# Minibinder mutations against a DUF296 domain-containing protein

The target was a DUF296 domain-containing protein from Actinomycetes.

Target sequence: MKVLEVRNAELIESITKQAAEQRITYAAIVALIGAVDSFTLSTNPAGDPTAHTYSTYPLPAEMTATGEIIDGKPHIHAVMAVQGDRTIGGHLHKAQIDTFFARAYVIPTEHHIALRTNEQIVVEQIPDDGPPGRGRINDTRVTLP

Starting binder: MTEEEEKRYEELLPLFNRSLKAYIRLKKEGIEISDEGLVYFNQIAASFFPSYEEFLAYLDSAQ

Predicted structure:
Amino acid sequence: MKVLEVRNAELIESITKQAAEQRITYAAIVALIGAVDSFTLSTNPAGDPTAHTYSTYPLPAEMTATGEIIDGKPHIHAVMAVQGDRTIGGHLHKAQIDTFFARAYVIPTEHHIALRTNEQIVVEQIPDDGPPGRGRINDTRVTLP
Amino acid sequence: MTEEEEKRYEELLPLFNRSLKAYIRLKKEGIEISDEGLVYFNQIAASFFPSYEEFLAYLDSAQ
């Protein structure tokens, strides 16, 4: 497990940079905890599950989050506790850290192919046969998003 | 000012100052603050200004 600490920086940029420095291309972010001074979230607007609405908050927040690193890019879902015992949640795009810090607890993973929808991958195999010293193998077909 | 108002002022002032610093940084970076973000900021700021308009005028002058 790797621990990425962020201070006096933009959180997403810092995690991206530190992951690249440590040659982490794919990972689980099993915990991301800290305090931020501003943040930008997106959620799906009502009536269109494929659209994103971005909102930027100049607010101190206590952050609890998890996510992944895919192709060297963090994908983080966060809950931000703000003044008045309220929470604001969504896909975290940006968070400035000026006052305190954050830590990402990261487990590097092997590369995998993620489907964008609930589609199943159909795997086909070709029987191993052919001329002397060669065979045919079931062809494996994978539908990729 | 009442005791309750003074206590709330002291509780919110550090958060207001952090939010104000973040607002100024975002404006310097050319990042637009959402209407929702500004409404939430005003919930912190409401103890310091008589109206939303006076809060907004303060934000314009603080840059």

All structures and outcomes here were computed, and none was measured in an experiment.

## Candidate 1: p.Ser34Thr

Placed in the starting design, p.Ser34Thr seemed unfavorable to predicted binding. Ser34, in the binder's loop, had rested against target Ser55 and hydrogen-bonded to the backbone of target Thr56. Threonine's extra methyl may have disturbed this loop, but the variant could not be positioned reliably enough to tell. The starting design remained the current lead.

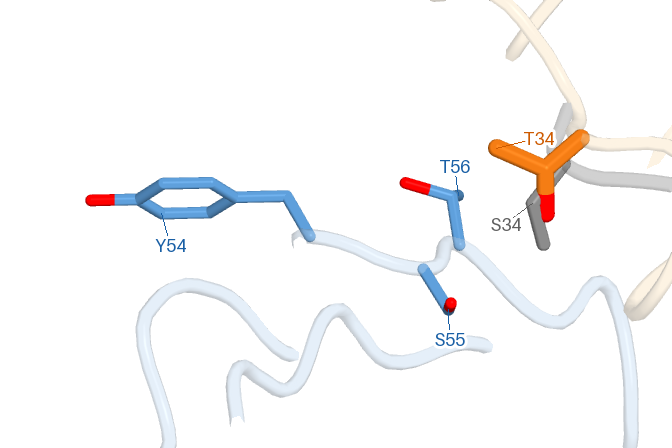
The p.Ser34Thr variant laid onto the earlier pose, with the old side chain gray, the new one orange, and target Tyr54, Ser55 and Thr56 blue. Here and below, any dashes link polar atoms that lie close in one sampled model; the text goes by what most predictions agree on, which may be fewer bonds.

## Candidate 2: p.Ile33Gln

Our calculations indicated that p.Ile33Gln disfavored complex formation, and it was dropped. Ile33, in the binder's loop, had packed against target Pro58. No dependable pose emerged for the variant, but a polar amide was plausibly a poor partner for the nonpolar proline ring.

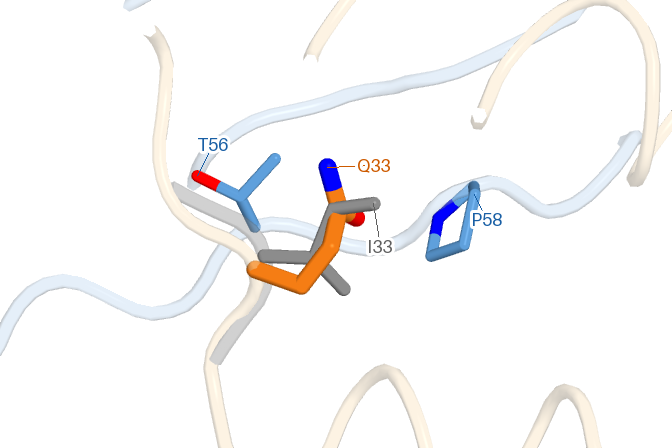
Binder p.Ile33Gln with target Thr56 and Pro58.

## Candidate 3: p.Ser19Ala

Under p.Ser19Ala, interaction with the target was predicted to be strongly disfavored, so the current lead stood. Ser19, on the binder's first helix, had hydrogen-bonded to the backbone of target Pro58. Alanine lacks the necessary hydroxyl, and the variant's placement became uncertain, suggesting that this bond helped anchor the helix.

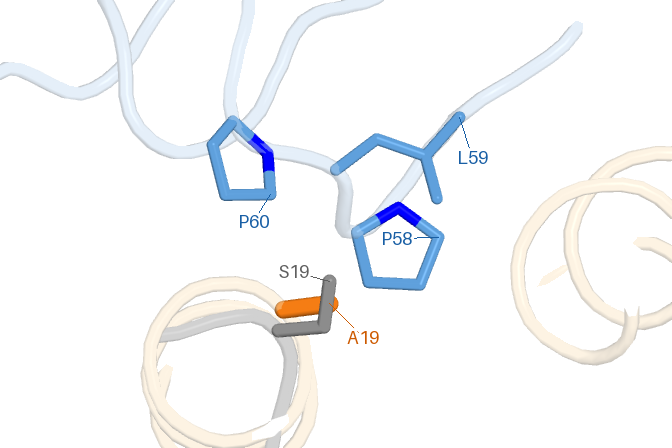
The p.Ser19Ala variant on the earlier pose, with target Pro58, Leu59 and Pro60.

## Candidate 4: p.Ala22Tyr, p.Ser34Thr and p.Phe41Ile

If p.Ala22Tyr, p.Ser34Thr and p.Phe41Ile were made together, binding would be expected to suffer severely. Binder Ala22 and Phe41 had met target Pro58 from the first and second helices, while binder Ser34 held target Ser55 and Thr56. Reshaping the surface around the proline may have spoiled the fit, but there was no trustworthy pose and no single mutation could be blamed. None was kept.

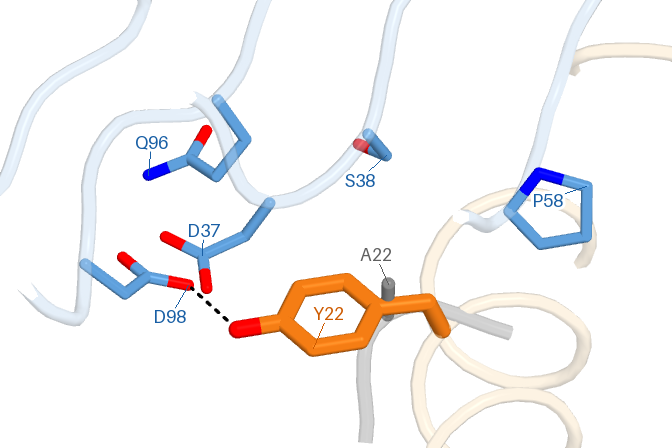
Binder p.Ala22Tyr with target Asp37, Ser38, Pro58, Gln96 and Asp98.

## Candidate 5: p.Ala22Gly

The p.Ala22Gly variant was predicted to bind far worse and was set aside. Glycine removed the methyl that binder Ala22 had placed on target Pro58, and the complex was no longer well defined. Both lost packing and glycine's tendency to loosen helices could have contributed.

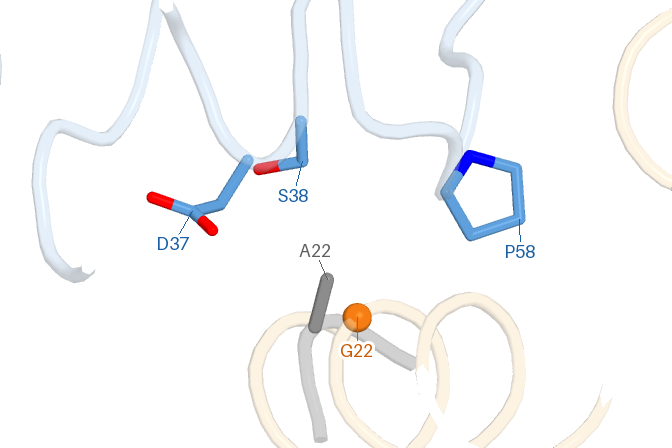
Binder p.Ala22Gly with target Asp37, Ser38 and Pro58.

## Candidate 6: p.Ile33Val

In the current lead, p.Ile33Val seemed favorable to predicted binding, and it was carried forward. Valine, one carbon smaller, preserved the binder loop's contact with target Pro58. Together with the glutamine result, this suggested a preference for a compact hydrophobic residue, although the unchanged contacts did not explain the gain.

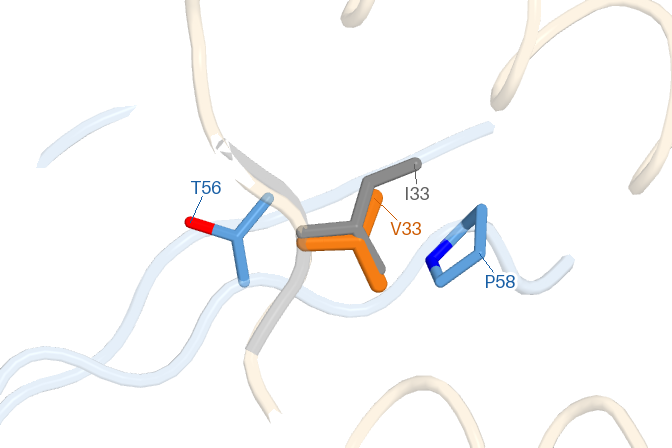
Binder p.Ile33Val with target Thr56 and Pro58.

## Candidate 7: p.Arg18Ile

Our calculations indicated that p.Arg18Ile favored complex formation, and it joined the current lead. On the binder's first helix, Arg18 had formed a salt bridge with target Asp37, hydrogen-bonded to target Thr99, and packed against target Pro60, Thr99 and Phe100. Isoleucine kept only the Pro60 contact. Arginine's polar interactions perhaps had not repaid the cost of ordering and desolvating a long, charged side chain.

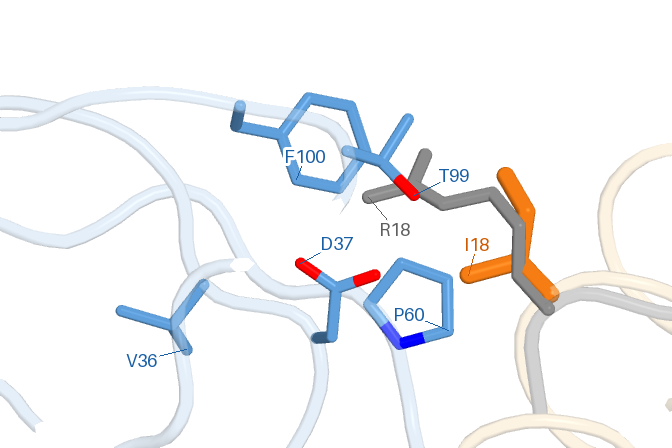
Binder p.Arg18Ile with target Asp37, Pro60, Thr99 and Phe100.

## Candidate 8: p.Tyr40Glu

Under p.Tyr40Glu, interaction with the target was predicted to be favored, making this the current lead. Tyr40, on the binder's second helix, had lain against target Tyr57, Leu59, Val82, Arg86 and Ile88. Glutamate still reached Tyr57, Leu59 and Ile88 and formed a salt bridge with Arg86, the likely source of the gain. Binder Ser19 and Ile44 also picked up target Leu59, while binder Gln43 lost its hydrogen bond to target Arg86.

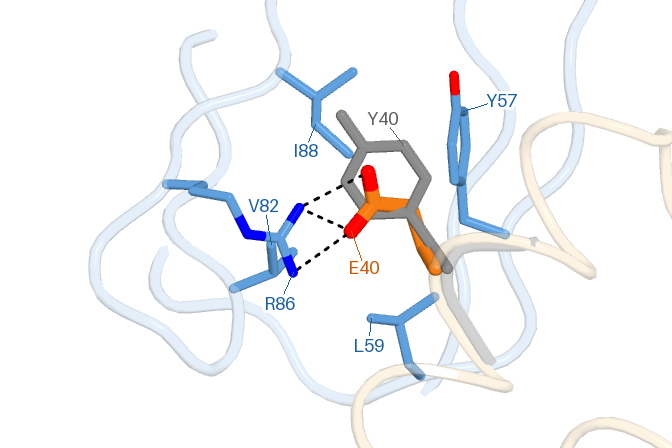
Binder p.Tyr40Glu with target Tyr57, Leu59, Val82, Arg86 and Ile88.

## Candidate 9: p.Ser34Leu

If p.Ser34Leu were made, predicted binding would be badly compromised, so it was not adopted. Binder Ser34 had sat close along target Ser55 and Thr56. Leucine may have been too bulky to lie beside that strand, though no reliable pose was available to confirm crowding.

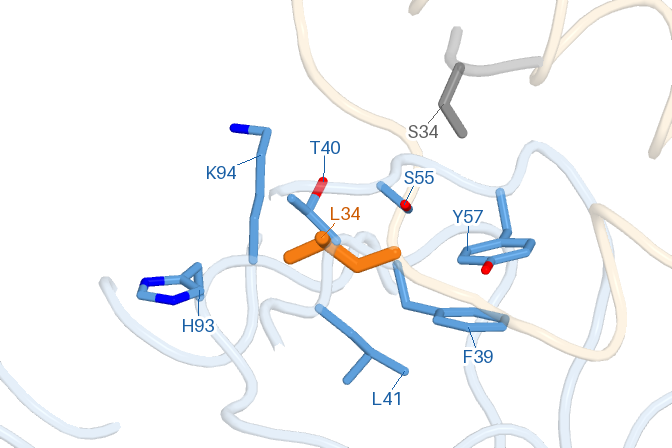
The p.Ser34Leu variant on the earlier pose, with target residues including Ser55, Tyr57, His93 and Lys94.

## Candidate 10: p.Glu40Ile

The p.Glu40Ile variant was computed to bind worse, and binder Glu40 stayed. Isoleucine touched target Tyr57, Leu59 and Arg86 but gave up the salt bridge and the contact with target Ile88. Binder Ser19 and Ile44 lost target Leu59, while binder Ile31 gained target Thr56. With both tyrosine and isoleucine behind glutamate, charge pairing appeared to matter here.

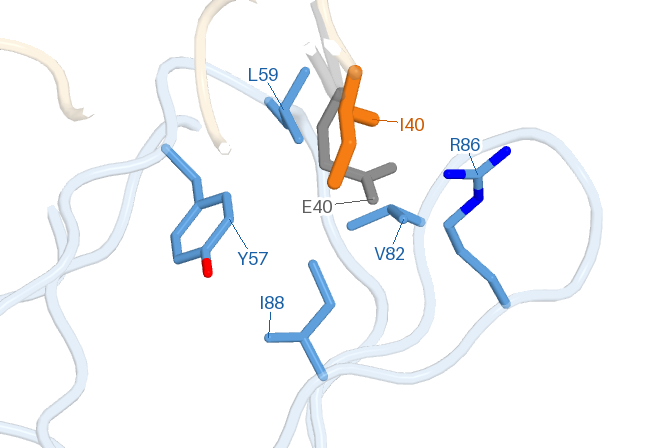
Binder p.Glu40Ile with target Tyr57, Leu59, Val82, Arg86 and Ile88.

## Candidate 11: p.Leu15Val

Placed in the current lead, p.Leu15Val seemed inconsequential for predicted binding and was not retained. From the binder's first helix, valine reached target Pro60 and Gln83 as leucine had, so a smaller hydrophobic residue apparently sufficed. Binder Ser19 and Ile44 lost contact with target Leu59 at no evident cost.

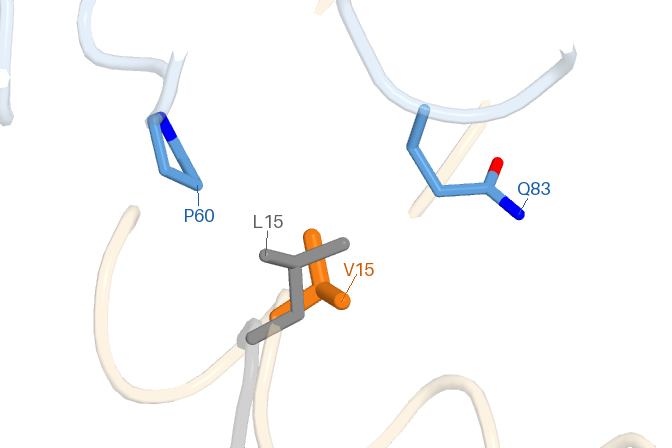
Binder p.Leu15Val with target Pro60 and Gln83.

## Candidate 12: p.Leu15Glu, p.Leu26Glu and p.Ile44Met

Our calculations indicated that p.Leu15Glu, p.Leu26Glu and p.Ile44Met together strongly disfavored complex formation, and all were dropped. Binder Leu15 had contacted target Pro60 and Gln83, binder Leu26 target Thr56 and Pro58, and binder Ile44 target Leu59 and Gln83. Putting carboxylates at two packing sites was plausibly costly, but the pose was uncertain and the three effects could not be separated.

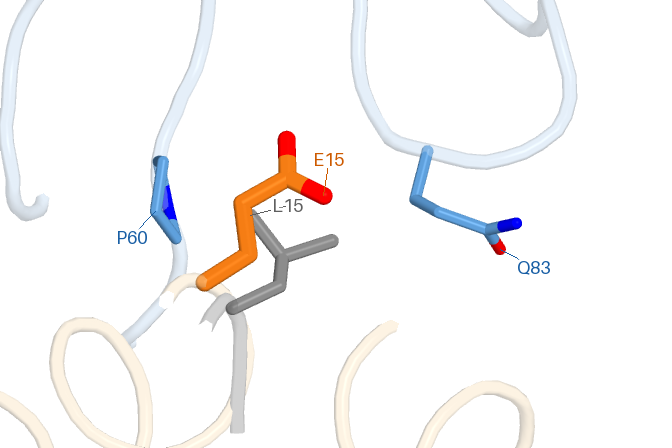
Binder p.Leu15Glu on the earlier pose, with target Pro60 and Gln83.

## Candidate 13: p.Gly37Ala

Under p.Gly37Ala, the modelled interaction was heavily disfavored, and glycine stayed. Gly37, on the binder's second helix, had only grazed target Thr56 through Leu59, whereas alanine pressed on target Tyr57. Binder Ser19, Ile31 and Ser34 lost their respective contacts with target Leu59, Lys94 and Ser55. Binder Ile18 gained target Asp37 and Thr99, and binder Ile31 gained target Thr56. This rearrangement suggested that one methyl had nudged the binder out of a close fit.

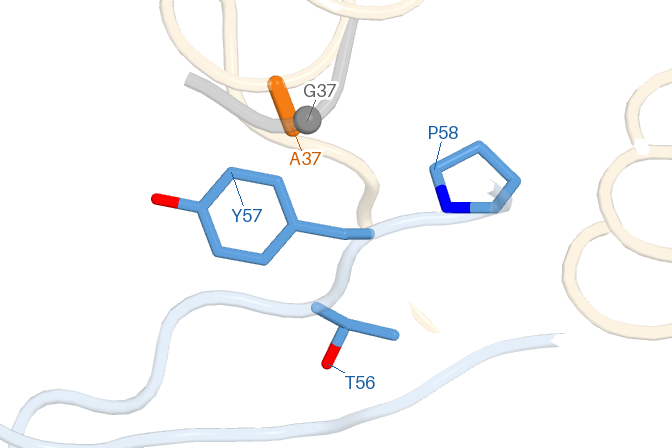
Binder p.Gly37Ala with target Thr56, Tyr57 and Pro58.

## Candidate 14: p.Ser34Ala

If p.Ser34Ala were made, predicted binding would be essentially untouched, so the current lead stood. Alanine held no steady contact with the target, giving up serine's hydrogen bonds to target Thr56. Binder Glu36 gained target Ser55, and binder Ser19 lost target Leu59. The hydrogen bonds thus appeared dispensable, pointing to size as leucine's problem at this position.

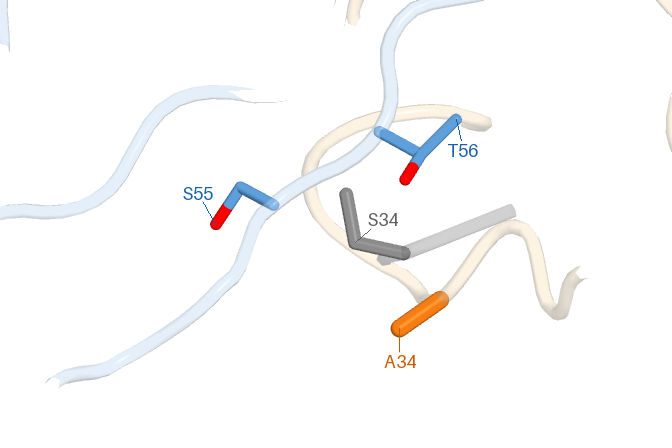
Binder p.Ser34Ala with target Ser55 and Thr56.

## Candidate 15: p.Ile18Val, p.Glu29Arg and p.Ile44Leu

The variant with p.Ile18Val, p.Glu29Arg and p.Ile44Leu was predicted to bind far worse and was discarded. Binder Val18 still met target Pro60, and binder position 29 went from brushing target Lys94 to brushing target Gln96. Binder Leu44 kept target Gln83 but lost target Leu59. Binder Leu12 and Ser19 also lost target Gln83 and Leu59, respectively. Thinner packing may have contributed, but no mutation was isolated.

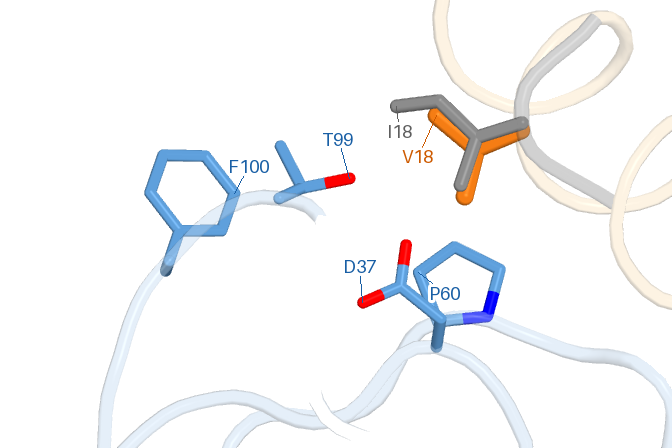
Binder p.Ile18Val with target Asp37, Pro60, Thr99 and Phe100.

## Candidate 16: p.Tyr9Arg, p.Ser34Thr and p.Gln43Arg

Together, p.Tyr9Arg, p.Ser34Thr and p.Gln43Arg seemed favorable to predicted binding, and all entered the current lead. Binder position 9 had no lasting target contact before or after. Binder Thr34 kept target Ser55 and one hydrogen bond to the backbone of target Thr56, but lost the backbone-to-backbone bond. Binder Glu36 gained target Ser55. Binder Arg43 lay against target Arg86, which glutamine had only skimmed, despite their like charges.

These contacts did not readily explain the gain. Threonine alone had hurt the starting design, so its effect may have depended on context or been outweighed here.

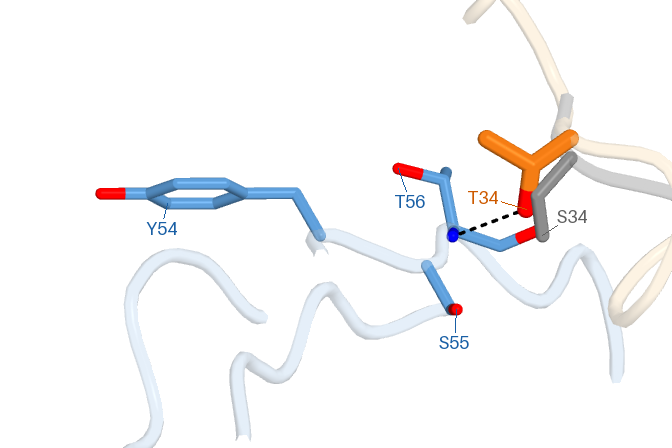
Binder p.Ser34Thr with target Tyr54, Ser55 and Thr56.

## Candidate 17: p.Glu29Gly

Our calculations indicated that p.Glu29Gly greatly disfavored complex formation, and it was not kept. Binder Glu29 had made only glancing contact with target Lys94, too little to explain the loss of a well-defined pose. Glycine may instead have destabilized the end of the binder's first helix.

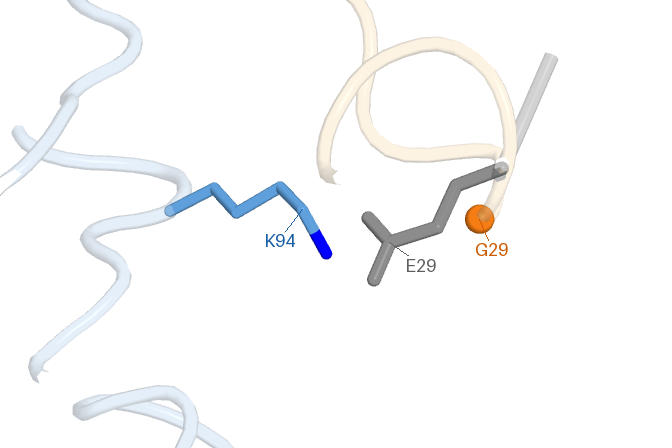
The p.Glu29Gly variant on the earlier pose, with target Lys94.

## Candidate 18: p.Ala22Ser, p.Thr34Ser and p.Glu54Asp

Under p.Ala22Ser, p.Thr34Ser and p.Glu54Asp, the predicted interaction was largely unaffected, and the current lead stood. Binder Ser22 kept target Pro58 and added a hydrogen bond to the backbone of target Asp37. Binder Ser34 restored backbone pairing with target Thr56, while binder Glu36 lost its packing and hydrogen bond with target Ser55. Position 54, on the binder's third helix, remained without a steady contact. The changes may each have been minor or may have cancelled.

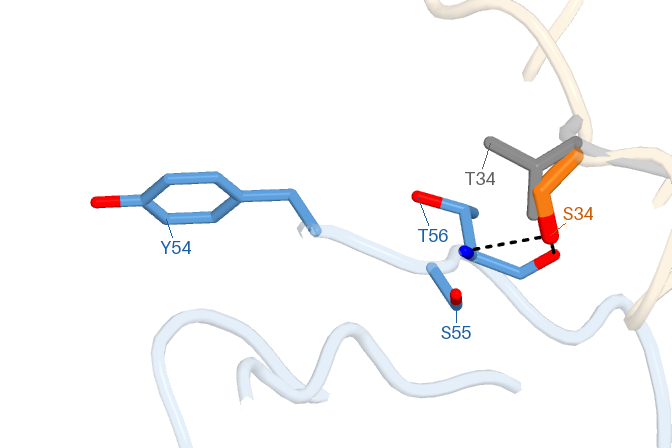
Binder p.Thr34Ser with target Tyr54, Ser55 and Thr56.

## The final design

Candidate 16 was the best overall, carrying p.Tyr9Arg, p.Arg18Ile, p.Ile33Val, p.Ser34Thr, p.Tyr40Glu and p.Gln43Arg. It was predicted to bind far better than the start, with a confidently modelled interface.

Final binder: MTEEEEKRREELLPLFNISLKAYIRLKKEGIEVTDEGLVEFNRIAASFFPSYEEFLAYLDSAQ

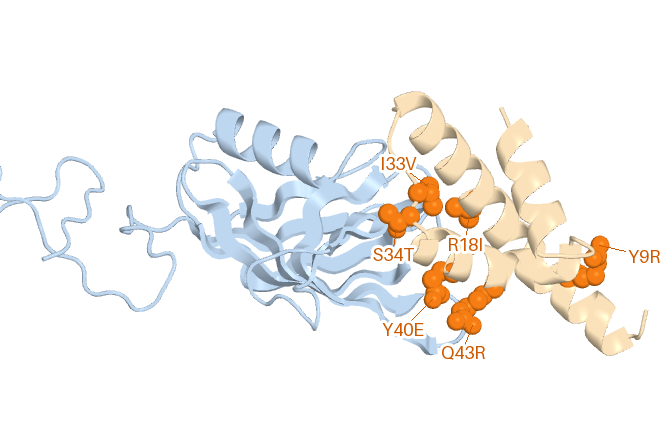
The final complex, with the target pale blue, the binder pale orange, and side chains that differ from the start as orange spheres.

## What the predictions favored

The predictions favored a close, mostly nonpolar enclosure of target Pro58, formed by binder Ala22, Tyr23, Leu26, Val33 and Phe41, with the hydroxyl of binder Ser19 bonded to the proline's backbone. Binder position 22 suited alanine and accepted serine in one combination, while position 33 preferred valine. Near target Pro60 and Gln83, isoleucine outperformed arginine at binder position 18, and either leucine or valine served at 15.

On the binder's second helix, the predictions favored glycine at 37 and glutamate at 40, paired with target Arg86. Binder Ile44 covered target Leu59 and Gln83, and binder Arg25 formed a salt bridge with target Asp98, though neither was tested alone. Binder position 34 appeared to need a small side chain more than a hydrogen bond, with mixed evidence for threonine.

In the binder, the predictions argued against removing the hydroxyl at 19, glycine at 22 or 29, glutamine at 33, leucine at 34, even a methyl at 37, and losing the negative charge at 40. Tyrosine at 22 and glutamate at 15 or 26 remained suspect, having appeared only in combinations that fared poorly.